# Fitting a nanobody to a patch of charges and tyrosines

How does a binder cover a surface where arginines and acidic side chains lie among tyrosine rings? The rings offer packing, but a charge that loses its water generally needs a polar partner in return. That was the problem posed by this site on a CENP-V/GFA domain-containing protein from Sphingomonadales.

Nothing was tested at the bench; all structures and binding effects were a model's predictions.

The target: MTEAVRHASCRCGQVRMTCTGEPIRVSVCHCRECKARSGSAFAAQVRFPAGQVRINGEEKAKMWQYTGASGNTADFFFCGTCGSGVWYRARPYHDAYAIPLGNFEPGHGFVPDYSVYEERMEPWVSIAGDGIEHYD

The starting nanobody: EVQLVESGGGLVQPGGSLRLSCAASGFTFSRYEMSWVRQAPGKGLEWVSYISNKRGVTNYADSVKGRFTISRDNSKNTLYLQMNSLRAEDTASYYCARADPREPGFDVWGQGTLVTVSS

In silico complex, binder last:
């Protein structure tokens, strides 16, 4: 049997993630925190079970912990050299990695399952594709 | 009204098996990822397992891998947890939880079902 293998990295290539098999989900988020975190009009991320992710260069990453209004915490990792966000882990998904979609090499084939907080979507943005569920 | 109702808990001897069920109502069950979370007496919450809604992906805490199996039947709006080879440390209240698609965490919880593993 053959499983898909996808590769992601920070801009400088020092922190690398190899993901096998299928992700838990692919999502787009328009909330204020995700825009601020990504520095973009929206964030897109791919969530994999931890056992499907191998990390090289982990010692080059730095971590910042955020606690949201609900009391949930998330650990955001970024490359200490180039500043690229590389993954984050949030409770209750302790055994999963959320990896910015834009860090994946071209040809990955990911399409969002969800687009959330669309009431906050920039007015010039539209998220299109069959099977995408949209939430305000 | 959105509800999750667990059942199937009880007293069982070490090495035994139980099957927990969680009946969902008031929402489109098939659109949500679901989890089991447990709380041992006097302890904090421990995530046990989740199951995706679209991609057929399951995952388990290390403490239960190989012994527990999460499954769902979308036609019956029901989530299941098959627990085999039970140990005393599995004693806990087991909660069914609906994942929030908009943010990390769970937005709907059941009231829990107690599992006691004791000689």

Numbering ran sequentially along each chain, without an antibody scheme.

## 1. R31S, A99D and P104E

In the nanobody's first binding loop, CDR1, Arg31 formed a salt bridge with target Glu133 and a backbone hydrogen bond to Tyr114. In CDR3, Ala99 grazed target Tyr93, and Pro104 rested on target Ala90.

Changing all three gave a better predicted binder, which became the current lead. Ser31 kept only light contact, but Asp99 paired with target Arg25 and hydrogen-bonded to His94. Glu104 paired with target Arg47, lay against Tyr88 and Ala90, and bonded through its backbone to Asn72. Giving those arginines acidic partners plausibly helped, although no change was isolated.

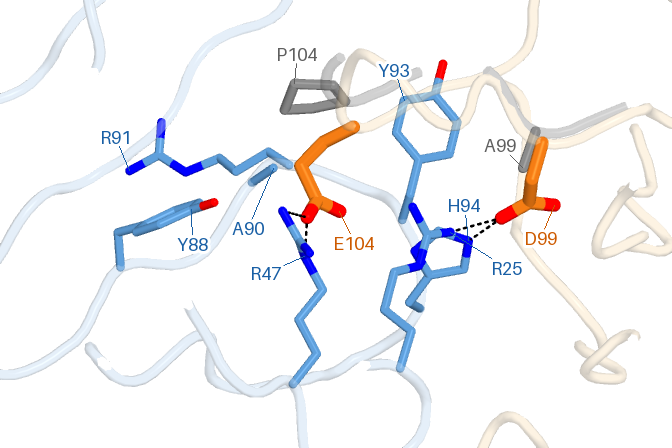
P104E and A99D, with old side chains gray, new ones orange, and target residues including Arg25, Arg47 and His94 blue. The close-ups each come from a single predicted structure, whose polar contacts are dashed; the text goes by what most predictions agree on, which may be fewer bonds.

## 2. S31R, K54Q and E103L

Binder Ser31 brushed target Glu133, while Lys54 in CDR2 paired with that acid and bonded to the target's Gly131 backbone. Binder Glu103 hydrogen-bonded to target Ser70.

Predicted affinity was lower, and the variant was dropped. Arg31 regained its salt bridge, but Gln54 made only faint contact and Leu103 nothing lasting. The polar contacts lost probably outweighed the one restored.

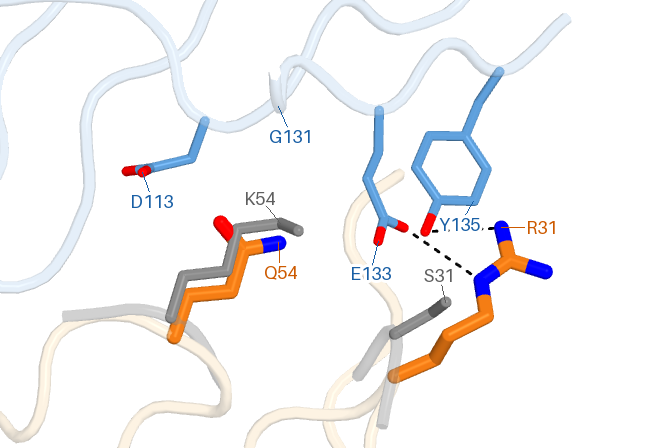
S31R and K54Q beside target Asp113, Gly131 and Glu133.

## 3. E33Y, D99Y and E103V

The binder's Glu33 and Asp99 both paired with target Arg25, and hydrogen-bonded to target Tyr114 and His94, respectively. Glu103 reached target Ser70.

The calculation strongly disfavored this variant. It could not be placed reliably, so its contacts were unknown. Replacing the acids near Arg25 with bulky rings may have spoiled both charge matching and fit.

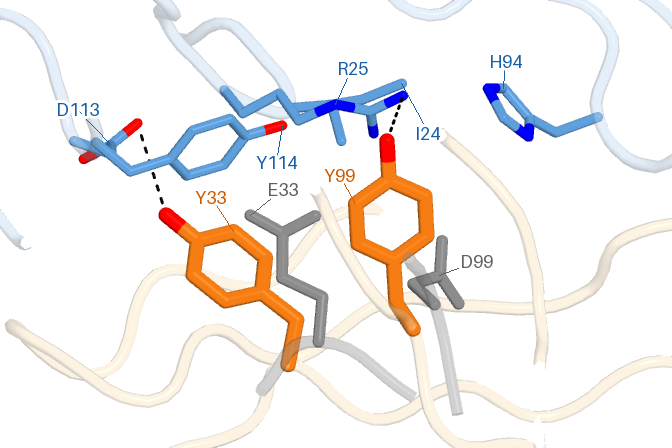
E33Y and D99Y with target Arg25, His94 and Tyr114.

## 4. D99L, R102K and E104D

In the current lead, Asp99 and Glu104 paired with target Arg25 and Arg47, respectively. Arg102 lay across target Val116 and Tyr117 and bonded to the Asp136 backbone.

Predicted binding was about the same, so the current lead stayed. Leu99 packed against target Pro92 and Tyr93, Lys102 retained target Tyr117 and Asp136, and Asp104 hydrogen-bonded to that same Tyr117. New contacts, including a salt bridge from binder Arg55 to target Glu22, may have offset the lost pairs.

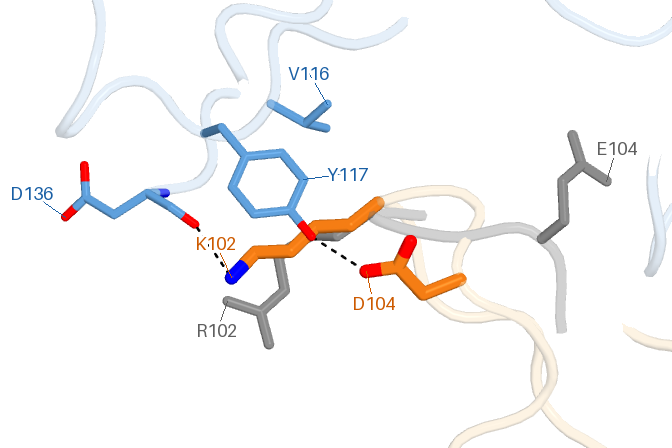
E104D and R102K near target Val116, Tyr117 and Asp136, with the old binder laid onto the new pose.

## 5. E103D

This change shortened the binder acid that hydrogen-bonded to target Ser70.

The calculation had no real preference, and the change was not kept. Asp103 paired with target Arg47, while binder Glu104 left that arginine for target Tyr117. The neighboring acids apparently handed over a job with little net gain.

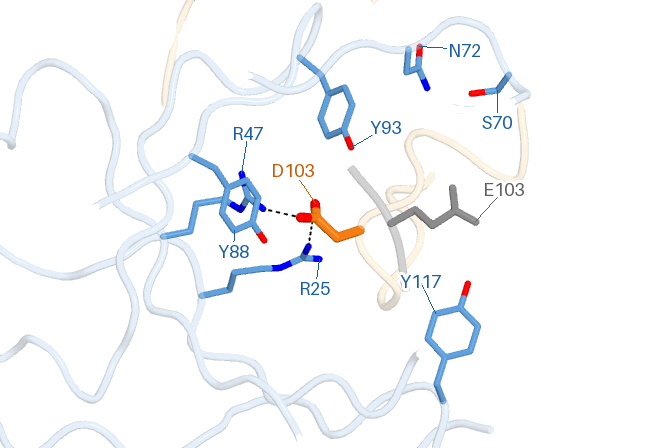
E103D among target Arg47, Ser70, Tyr93 and Tyr117.

## 6. E104R

Here the charge was reversed on binder Glu104, the partner of target Arg47.

Predicted affinity hardly moved, and the current lead stood. Arg104 packed and hydrogen-bonded with target Tyr117, while binder Glu103 took over Arg47. Having another acid next door probably cushioned the reversal.

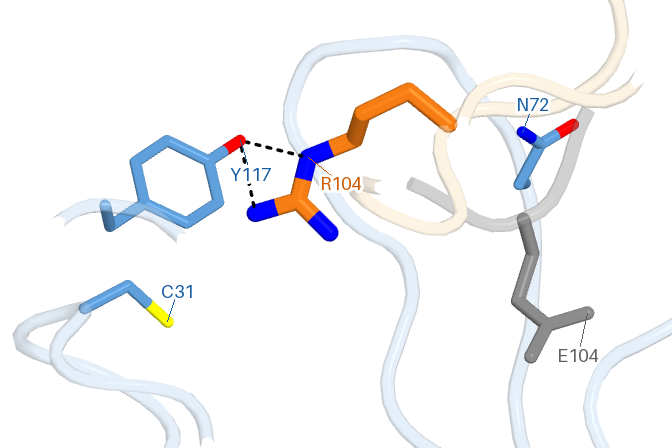
E104R near target Asn72 and Tyr117, with the old binder superposed on the new pose.

## 7. P101I, R102I and E103M

Binder Pro101 sat against target Tyr114 and Tyr135. Arg102 engaged target Val116, Tyr117 and Asp136, and Glu103 bonded to target Ser70.

This variant was expected to be a far weaker binder, and no dependable complex emerged. A wholly hydrophobic stretch would forfeit side-chain hydrogen bonds and might reshape the loop, but the individual effects could not be separated.

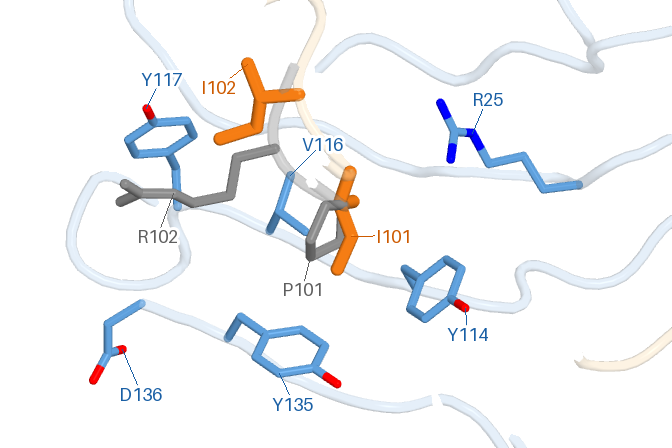
R102I and P101I with target Tyr114, Val116, Tyr117 and Tyr135.

## 8. S31G

Binder Ser31 only skimmed target Tyr114, Glu133 and Tyr135.

With glycine, predicted binding was weaker, so serine stayed. The nanobody shifted, bringing its framework Leu45 and Trp47 onto target Pro92, while its Asn59 and Asp99 lost hydrogen bonds to target His94. Glycine's flexibility may have unsettled CDR1, with effects well beyond the changed residue.

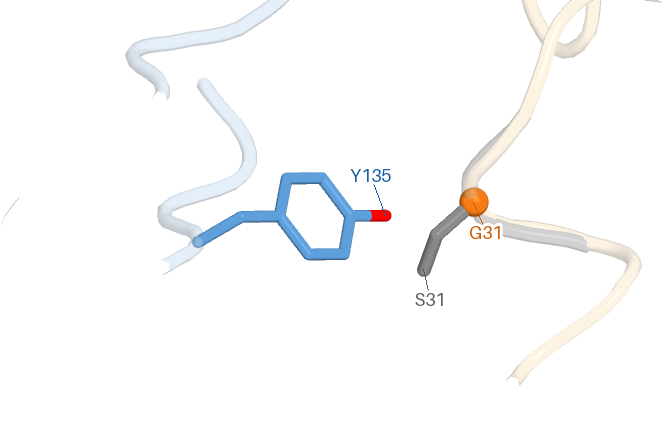
S31G beside target Tyr135, with the old binder overlaid on the new pose.

## 9. F106Y

Phe106, in CDR3, leaned against target Tyr93, and this change added a hydroxyl to the binder's ring.

Predicted affinity was essentially unchanged, and the variant was set aside. Tyr106 kept the same packing, which suggested that the hydroxyl added little.

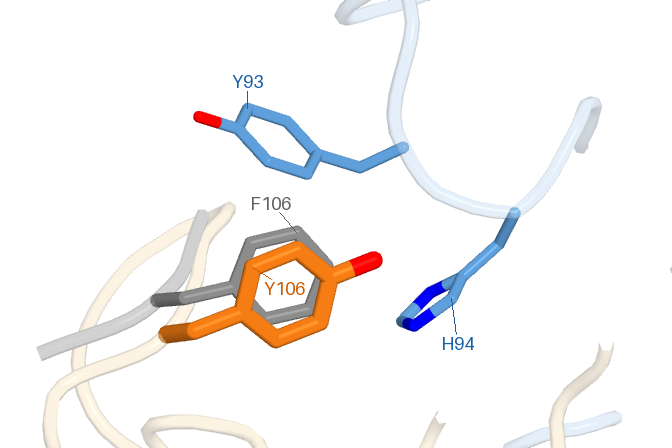
F106Y with target Tyr93 and His94.

## 10. S31N, E33K and G105A

Binder Glu33 paired with target Arg25 and bonded to Tyr114. Ser31 lightly touched target Glu133, as Gly105 did target Asn72 and Tyr93.

The result was a much poorer predicted binder with no trustworthy placement. Repulsion between Lys33 and target Arg25 was a likely cause, though the other changes may have contributed.

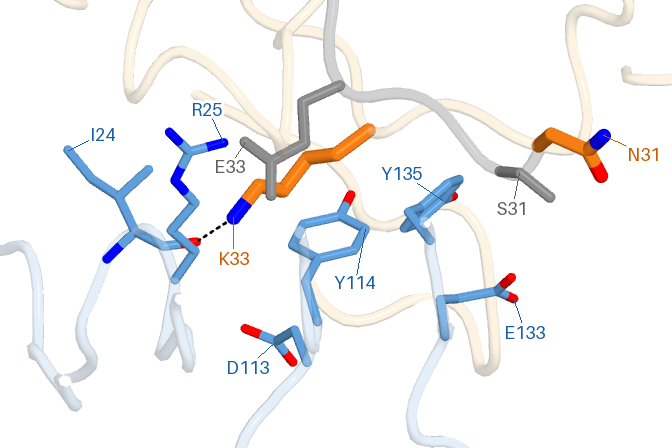
E33K and S31N near target Arg25, Tyr114 and Glu133.

## 11. S31R, P101V and E104D

In the current lead, Ser31 grazed target Glu133, Pro101 met target Tyr114 and Tyr135, and Glu104 paired with target Arg47.

Predicted binding stayed level, and none of these changes was adopted. Val101 covered the same tyrosines and Asp104 kept the salt bridge, so both seemed workable substitutes. Arg31 again paired with target Glu133, without evident net benefit.

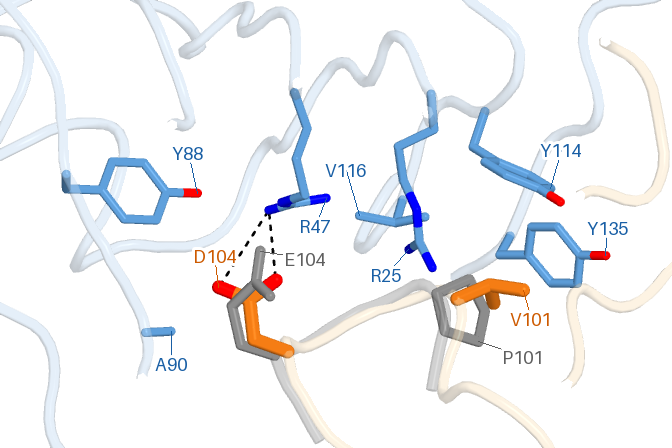
E104D and P101V with target Arg47, Ala90, Tyr114 and Tyr135.

## 12. S52I

Ser52, in CDR2, made only glancing contact with target Ile24.

Isoleucine was disfavored by the calculation and discarded. It did pack against Ile24, but binder Val57 lost its own packing there, binder Tyr50 lost its bond to that residue's backbone, and Asn53 lost its bond to target Tyr114. The branched side chain probably crowded its neighbors.

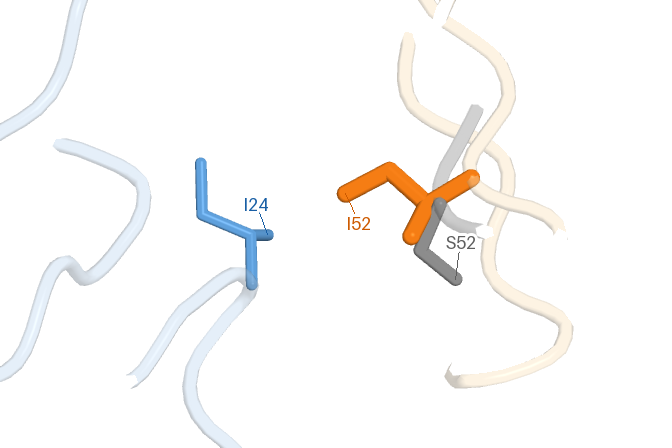
S52I beside target Ile24.

## 13. F106W

This change enlarged the binder ring that lay against target Tyr93.

Predicted affinity was higher, and the variant became the current lead. Trp106 still packed against Tyr93, while binder Asp99 lost its salt bridge to target Arg25. The contacts alone did not explain the gain, though the broader indole may have covered the tyrosine more fully.

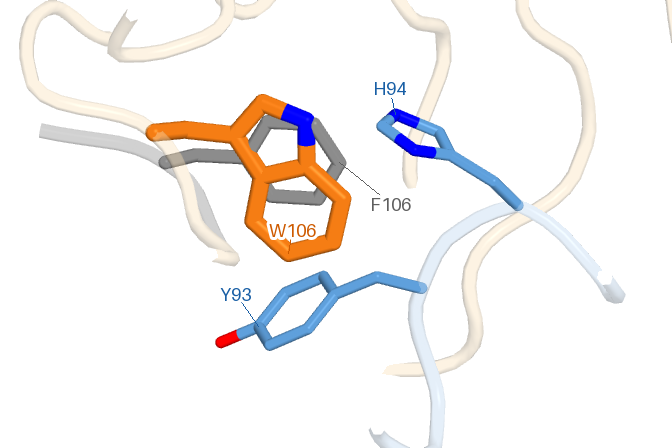
F106W with target Tyr93 and His94.

## 14. R55P, D100L and P101K

Binder Arg55 paired with target Asp113, touched Pro23 and Val26, and bonded to the Val111 backbone. Asp100 bonded through its backbone to target Arg25, and Pro101 rested on target Tyr114 and Tyr135.

Predicted binding was far weaker, and the model found no convincing arrangement. Proline could not supply arginine's polar contacts, and removing an acid while adding lysine near target Arg25 may have compounded the loss.

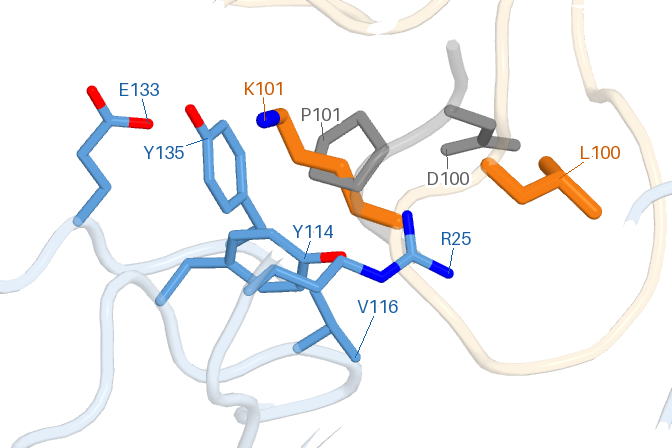
P101K and D100L near target Arg25, Tyr114 and Tyr135.

## 15. D100S, P101V and E103D

In the current lead, the Asp100 backbone held target Arg25, Pro101 met target Tyr114 and Tyr135, and Glu103 now only brushed target Arg25 and Tyr117.

The calculation strongly favored this variant, and it was kept. The nanobody shifted: Ser100 retained only slight contact, while Val101 took over the backbone bond to target Arg25 and packed against Val116 and Tyr135. Binder Asp103 paired with target Arg47, as did binder Glu33, which left Arg25. P101V and E103D had each appeared in neutral variants, so the gain probably depended on their combination, on Ser100 or on the Trp106 background.

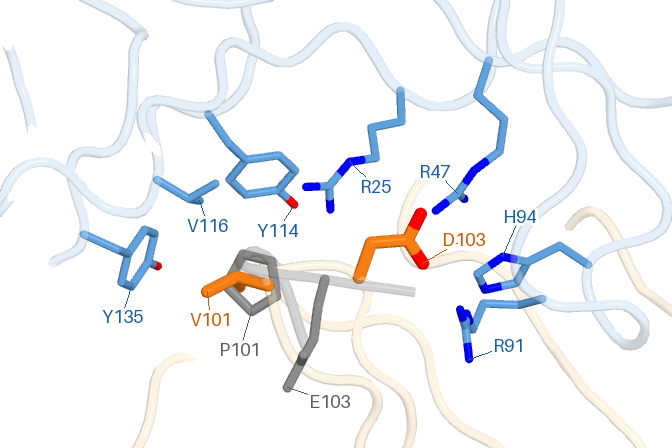
P101V and E103D among target Arg25, Arg47, Val116 and Tyr135.

## What the predictions favored

The best design carried R31S, A99D, D100S, P101V, E103D, P104E and F106W. It was a far better predicted binder than the start, with a confidently modelled interface.

Its sequence: EVQLVESGGGLVQPGGSLRLSCAASGFTFSSYEMSWVRQAPGKGLEWVSYISNKRGVTNYADSVKGRFTISRDNSKNTLYLQMNSLRAEDTASYYCARDSVRDEGWDVWGQGTLVTVSS

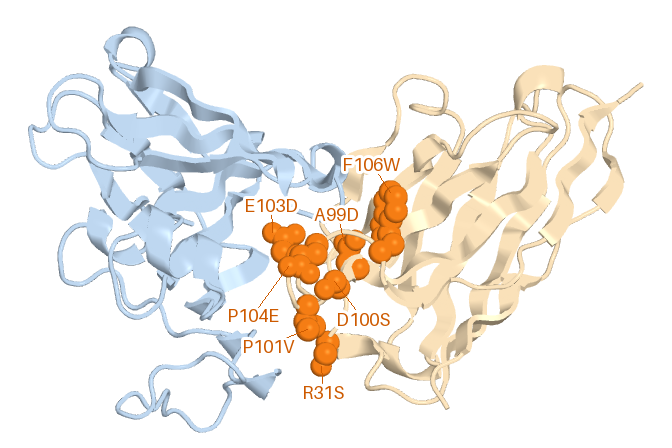
The whole final complex, with the target pale blue, the binder pale orange and side chains that differ from the start as orange spheres.

The predictions favored acids facing the target's Arg25 and Arg47, with binder Glu33 and Asp103 finally converging on Arg47. Positions 99 and 104 were more forgiving, and their acids ended up hydrogen-bonding to target Tyr93 and Tyr117, respectively. For packing, the calculation preferred tryptophan at 106 against target Tyr93, the only change shown to help alone, and accepted compact proline or valine at 101 against target Tyr135. The binder's positive charges belonged near target acids, Lys54 with Asp113 and Arg102 with Glu119.

The clearest things to avoid were glycine at 31 and a bulky isoleucine at 52. Variants that replaced Glu33 or put a hydrophobic residue at 103 were also disfavored, though always with other changes present. Overall, the predictions favored a binder that covered the tyrosines while keeping polar partners for the charges among them.